# Tuning a minibinder against a bacterial Mrr domain

The starting design is a 70-residue minibinder that lays one strand alongside a strand of its target and rests a helix on the neighbouring surface. The target is a bacterial type IV restriction endonuclease Mrr domain-containing protein, possibly just one domain of it.

Target sequence: MIIHKELTGATPEEFELAVKGILDAAAKTLVNYESAHLERLEGSDGDYVLDVVARFEALGAEFVVLVECKHQGRKVERHEVQVLHAKLQSLGAQKGMLFSTAGFQSGAIEYADAHGIALVRLADGESAWMTRSDGPAPPPPSWARLPPYIGWWYHGPRMSLMSSDFAEFTRQALGLDRPGA

Starting binder: GPVTAELQPGAILTLSFTTIAGRPLTVDQPILQFRIAINLLDEEFRLTDDQRRSAERLYEERYREWRRSQ

The two are predicted to dock like this:
Amino acid sequence: MIIHKELTGATPEEFELAVKGILDAAAKTLVNYESAHLERLEGSDGDYVLDVVARFEALGAEFVVLVECKHQGRKVERHEVQVLHAKLQSLGAQKGMLFSTAGFQSGAIEYADAHGIALVRLADGESAWMTRSDGPAPPPPSWARLPPYIGWWYHGPRMSLMSSDFAEFTRQALGLDRPGA
Amino acid sequence: GPVTAELQPGAILTLSFTTIAGRPLTVDQPILQFRIAINLLDEEFRLTDDQRRSAERLYEERYREWRRSQ
Repeated sequence: MIIHKELTGATPEEFELAVKGILDAAAKTLVNYESAHLERLEGSDGDYVLDVVARFEALGAEFVVLVECKHQGRKVERHEVQVLHAKLQSLGAQKGMLFSTAGFQSGAIEYADAHGIALVRLADGESAWMTRSDGPAPPPPSWARLPPYIGWWYHGPRMSLMSSDFAEFTRQALGLDRPGA
Repeated sequence: GPVTAELQPGAILTLSFTTIAGRPLTVDQPILQFRIAINLLDEEFRLTDDQRRSAERLYEERYREWRRSQ
């Protein structure tokens, strides 16, 4: 028997590990890639624990990415993004990402966009397949991939879909240039 | 406002429209995951029935175009 669990029913740890898995899936071609769940980092003004930290080499430099996860029923507010921004400054990291289950208030999106912080709303892929109006959706056709988790990446007036099965926008959200077609 | 759709390299379908609140929005998704993407957009922004129907029609057109180019 397969036990199906909606993303909002996952524990915070399960959500954090799903986020780590999405990043790990996008990282297959990155040099010296590492990631860690619940990593403690020392800053100039104290210690911080991050839900996920990712590291890799690009352009001859080490990139450190700080990732926070908000497994909550309410939309993420501006001040929650401000906390991540302050952690970036205290730790000397240049890239932050914030994943949520409930999405983001417009003020959070505006703040994150101004500071280059990637905001991603994550949903369960099977739940997202369902139609809004007529009960259970028909089974997906064989050519449709249903990844376990789907993310909306908010960037400016754009939203781009990412998942463990489609890494292009995950890589862009990490600040990487996409290789040409 | 009216929905437009453009097929991009890498099997990406880009939709553009104006939300009910009047905000212009551009949305990128893999063409093979359109139903998931359109359902998430409808949940977040509440598409009008006309917008939903237009997006689905444009998807069918761009999907057939993409299939022929494979």

Every structure and binding outcome here comes from computation, not from experiment.

In the binder's third strand, T26 and D28 make backbone hydrogen bonds to target P157, M159 and L161. The binder's first helix sets I36 and L40 against a nonpolar patch around target A128 and I150, while its acidic residues meet target R121 and R132. Each round makes one mutation in the binder and compares the result with the reference, the best design so far.

## The first helix

What happens with E44Q, which turns an acid into an amide? Binder E44 forms a salt bridge with target R121, and both hydrogen-bonds to and packs against target Y154. The modelled interaction gets much weaker, and the starting design remains the reference. Glutamine keeps its contacts with Y154 but loses the salt bridge, which suggests that the charge matters here.

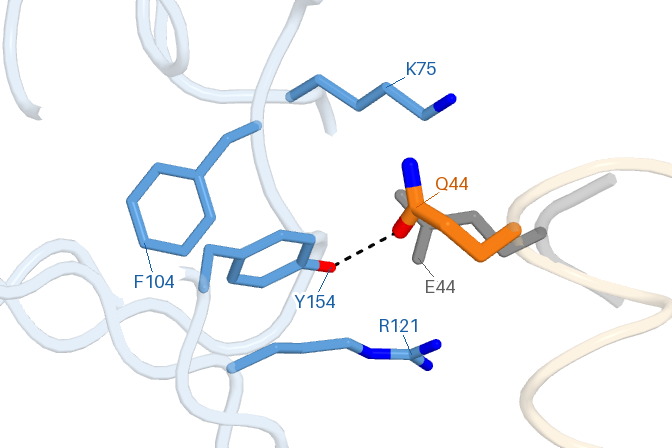
E44Q near target R121 and Y154, with the old side chain in gray, the new one in orange and target residues in blue. The close-ups each come from a single predicted structure, whose polar contacts are dashed; the discussion ignores those that don't recur across predictions.

How does the nonpolar patch respond to L40Y? Binder L40 lies against target A128, I150 and W152. The mutation is predicted to impair binding and is dropped. Of those residues, tyrosine touches only W152, and binder E44 loses contact with target Y154. A rigid ring probably fits this space less well than leucine does.

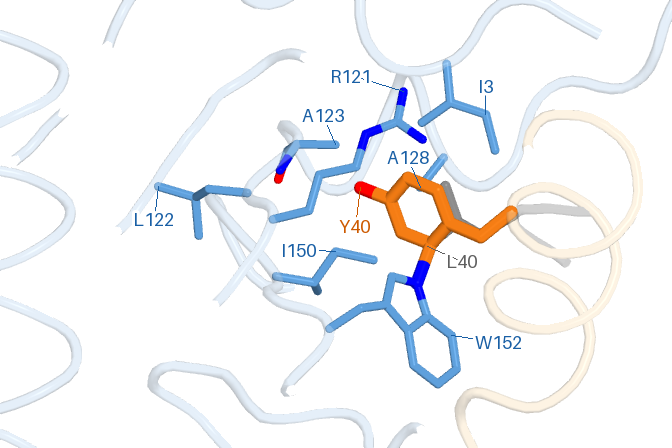
L40Y with target A128, I150 and W152.

What does D42A do? Binder D42 rests against target R132 and forms a salt bridge with it. The mutant is a poorer predicted binder, so the reference stands. Alanine has no lasting contact with the target, and binder N39 loses its hydrogen bond to the backbone of target M130. The missing charge pair is the likeliest cause.

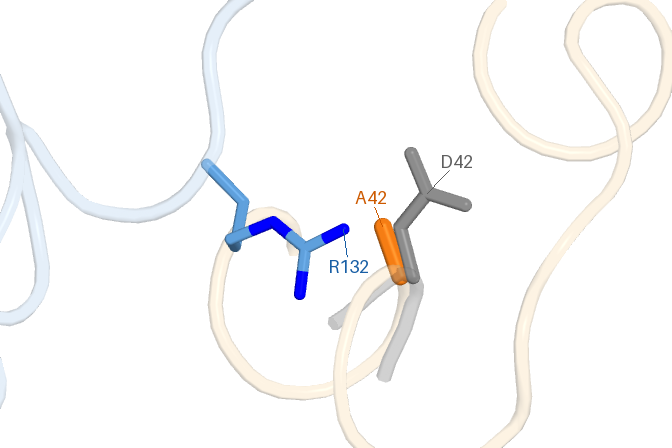
D42A beside target R132.

And E43D, which shortens an acid by one carbon? Binder E43 forms a salt bridge with target R121. This mutation is predicted to improve binding, and it becomes part of the reference. Aspartate keeps the bridge and also packs against target T131, although binder N39 again loses its bond to target M130. The shorter, less flexible side chain may hold the same charge in a snugger position.

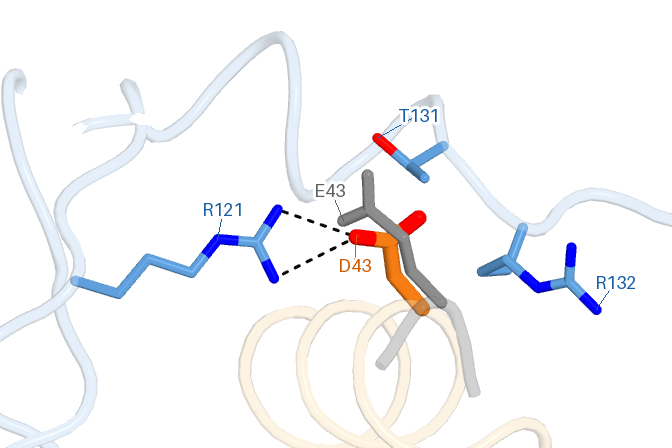
E43D with target R121, T131 and R132.

## The second helix

What follows from R52Y, in the binder's second helix? R52 has no stable target contact in the reference, though in the starting model it lies near target R132. The modelled interaction gets stronger, and the reference now carries E43D+R52Y. Tyrosine packs against R132, plausibly replacing a nearby like charge with a ring that suits arginine's flat end.

Contacts also change farther away. In the binder's loop before the first helix, L32 gains a backbone hydrogen bond to target R145 and packs on target W143, while F34 meets target P141. Binder V27 and A37 leave target W152, and binder P30 leaves target L161, so the effect may not be purely local.

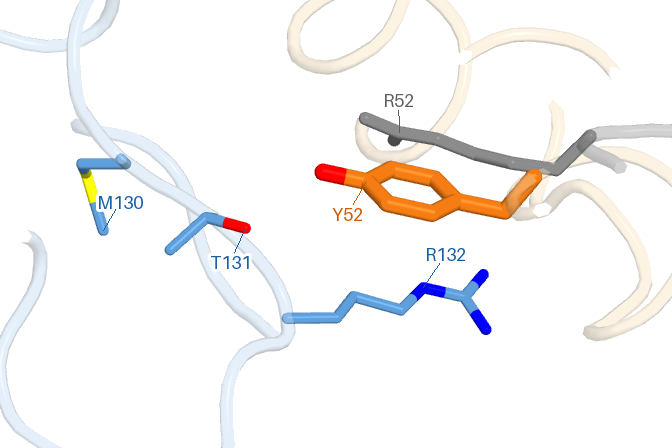
R52Y with target M130, T131 and R132.

## The first helix and the strands

Does R35K, a swap of one positive side chain for another, make a difference? Binder R35, in the first helix, only grazes target T131. Predicted binding is essentially unchanged, and the reference keeps its arginine. Lysine just brushes target W129, so neither residue seems to contribute much.

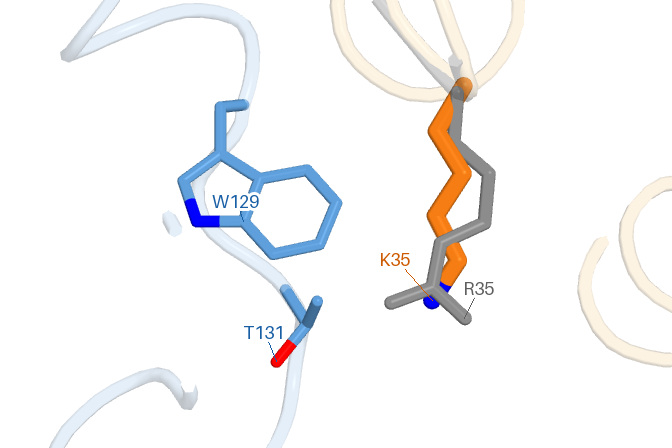
R35K near target W129 and T131.

What about Q29F, in the binder's third strand? Q29 packs against target L161. The mutation gives a poorer predicted binder and is set aside. Phenylalanine still touches L161, but backbone hydrogen bonds from binder T26 to target P157 and from binder L32 to target R145 disappear. Accommodating the ring may disturb the strand pairing and the loop beyond it.

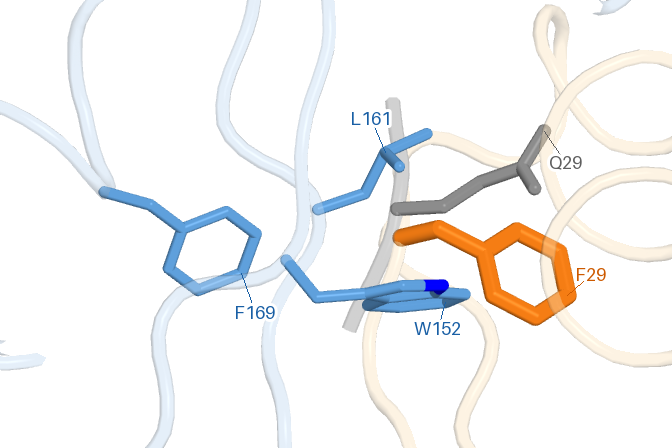
Q29F with target W152, L161 and F169.

How does L40F, a ring without tyrosine's hydroxyl, fare? In the current reference, binder L40 packs against target W152. The modelled interaction gets weaker, so leucine stays. Phenylalanine reaches target R121 and M159 as well as W152, but binder E44 loses a hydrogen bond to W152 and its packing on target Y154. Both aromatic replacements disturb E44, which suggests that bulk here comes at that neighbour's expense.

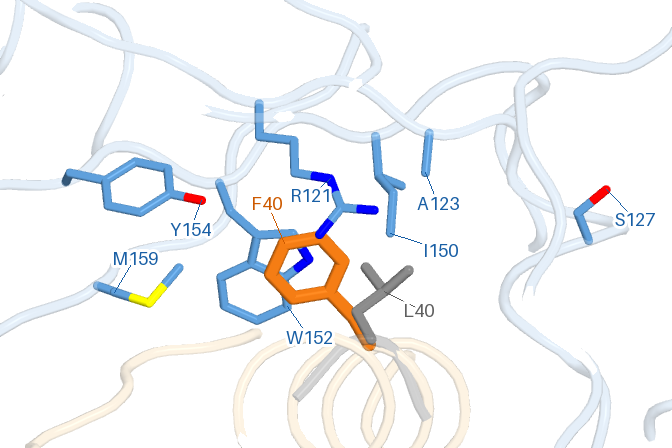
L40F with target R121, W152, Y154 and M159.

What comes of E6T, in the binder's first strand? E6 makes no sustained contact with the target. The mutation is predicted to impair binding and is not kept. Threonine makes no such contact either, yet binder L32 and F34 lose their packing on target W143, and F34 also leaves target P141. Nothing at the mutated site explains this result.

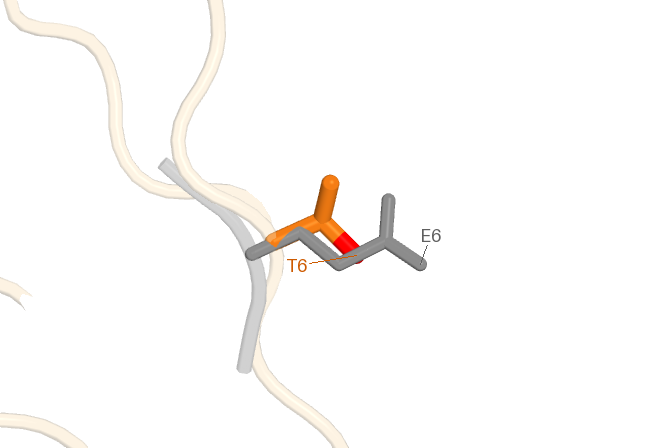
E6T, with no target residue close enough to be drawn.

## The loop and the first helix

How does the binder's loop take Q33N, a shorter amide? Q33 hydrogen-bonds to target S163. The mutant is a far poorer predicted binder, and glutamine is retained. Asparagine packs against target L161 instead of bonding to S163. Binder L32 loses its backbone bond to target R145, and binder F34 comes away from target P141 and W143. Glutamine's reach probably helps hold the whole loop in place.

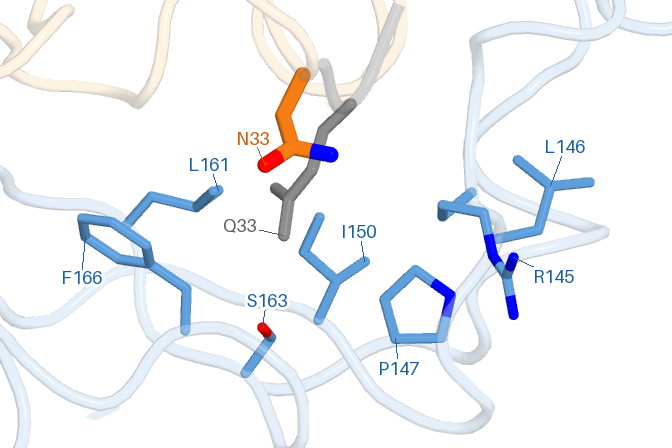
Q33N with target R145, L161 and S163.

What is the effect of A37L, which enlarges a small residue in the first helix? Binder A37 makes only glancing contact with target L161. Binding is predicted to be greatly impaired, and the reference is unchanged. Leucine does pack against L161, while binder F34 loses target P141. These contacts hardly account for so large an effect, though the extra bulk may keep the helix from seating well.

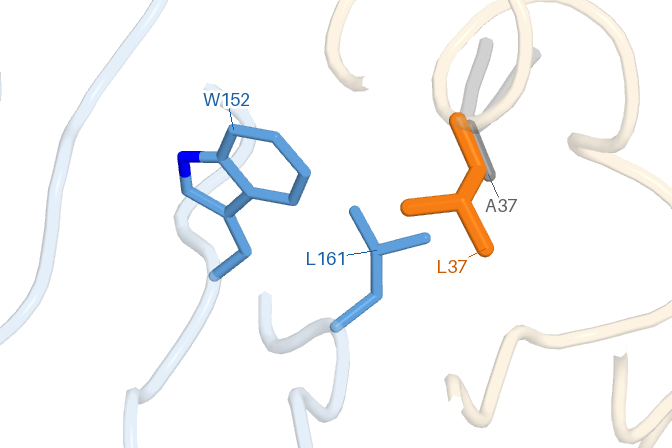
A37L beside target W152 and L161.

One position earlier, what does I36F bring? Binder I36 nestles against target A128, L146 and I150. The modelled interaction gets weaker, and the mutation is discarded. Phenylalanine keeps L146 but trades A128 and I150 for target W129, and the binder shifts on the target. Binder D42 loses its salt bridge to target R132, and binder F34 leaves target P141 and W143. The ring seems to fit only by displacing the binder.

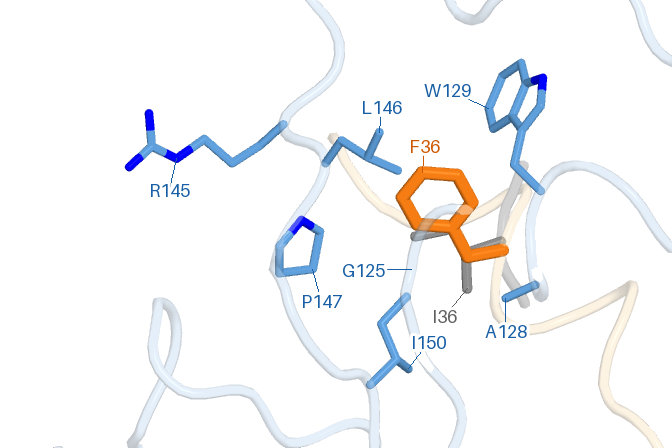
I36F with target A128, W129, L146 and I150.

What happens when E44D keeps the charge but shortens the side chain? Binder E44 here bridges to target R121, hydrogen-bonds to target W152 and Y154, and packs against Y154. The result is a much poorer predicted binder, so glutamate stays. Aspartate loses all of these contacts and merely skims target K75. It is apparently too short to reach its partners, even though the same shortening is predicted to help at binder position 43.

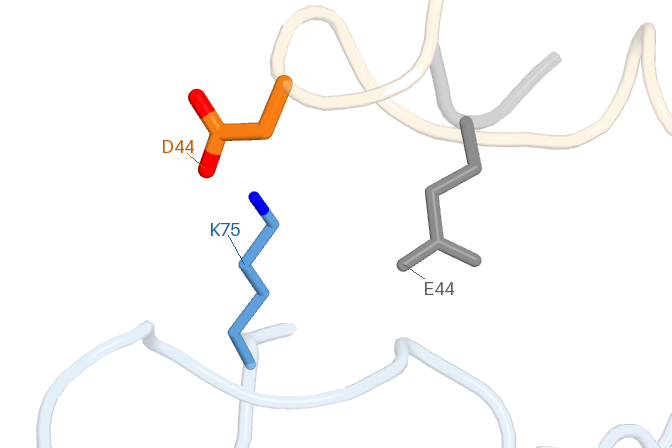
E44D near target K75, with the old binder laid onto the new pose.

Back in the loop, how does Q33D behave? It puts an acid where binder Q33 hydrogen-bonds to target S163. The modelled interaction weakens sharply, and the mutation is not carried forward. Aspartate makes only faint contact with target R145 and L161, and binder L32 and F34 lose the same contacts as with asparagine. Since the neutral and charged replacements behave alike, lost length is a likelier cause than charge.

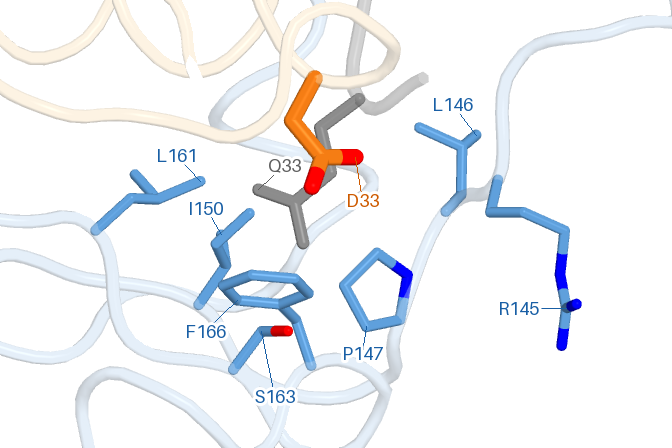
Q33D with target R145, L161 and S163.

How does E44Q play out on the E43D+R52Y reference? Binder E44 is again paired with target R121 and hydrogen-bonded to target W152 and Y154. The mutation is predicted to impair binding severely, and the reference holds. Glutamine keeps Y154 and finds a hydrogen bond to the backbone of target F104, but loses the salt bridge and the bond to W152. Taken with E44D, this suggests that the position needs both charge and reach.

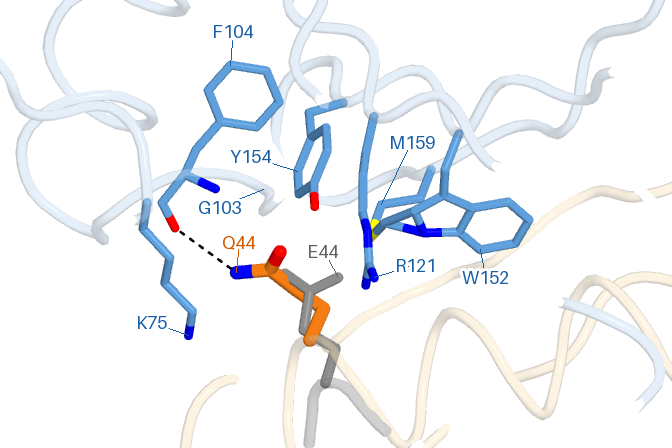
E44Q with target F104, R121, W152 and Y154.

What does L32F do to the loop? Binder L32 packs against target W143 and R145 and shares a backbone hydrogen bond with R145. The modelled interaction stays about as strong, and the reference keeps leucine. Phenylalanine gives up those contacts and packs against target F166, while binder I36 loses target A128. The new aromatic contact may roughly offset what is lost.

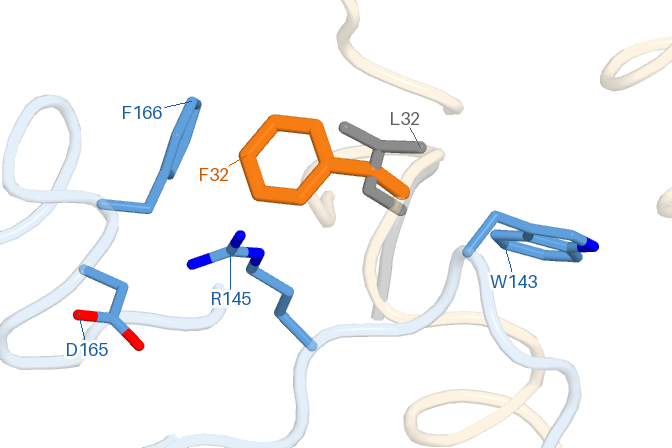
L32F with target W143, R145 and F166.

## What this target wants

The best design carries E43D+R52Y. It is a far better predicted binder than the starting design, and its interface is modelled with confidence.

Final binder: GPVTAELQPGAILTLSFTTIAGRPLTVDQPILQFRIAINLLDDEFRLTDDQYRSAERLYEERYREWRRSQ

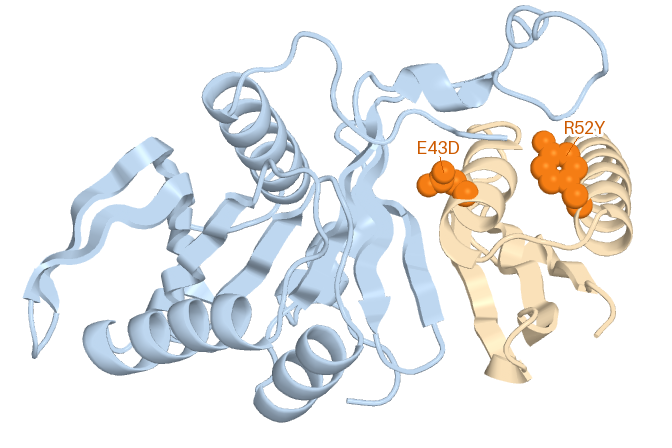
The final complex, with the target in pale blue, the binder in pale orange and the side chains that differ from the start as orange spheres.

The predictions favor acids facing the target's arginines, each of a suitable length. Binder position 44 needs glutamate to reach target R121, W152 and Y154, whereas position 43 does better with aspartate. Around target R132, they favor keeping binder D42 and having tyrosine rather than arginine at position 52.

On the target's nonpolar surface, the models prefer aliphatic side chains at binder I36 and L40 and a small one at A37. In the loop, they favor binder Q33 reaching target S163, with binder F34 resting on target P141 and W143. The strand pairing through binder T26 and D28 persists in the final model, although neither residue is mutated here. Binder position 32 tolerates phenylalanine, and position 35 tolerates lysine.

The predictions argue against aromatic rings at binder positions 29, 36 and 40, leucine at 37, shorter side chains at 33 and 44, and loss of the negative charge at 42 or 44.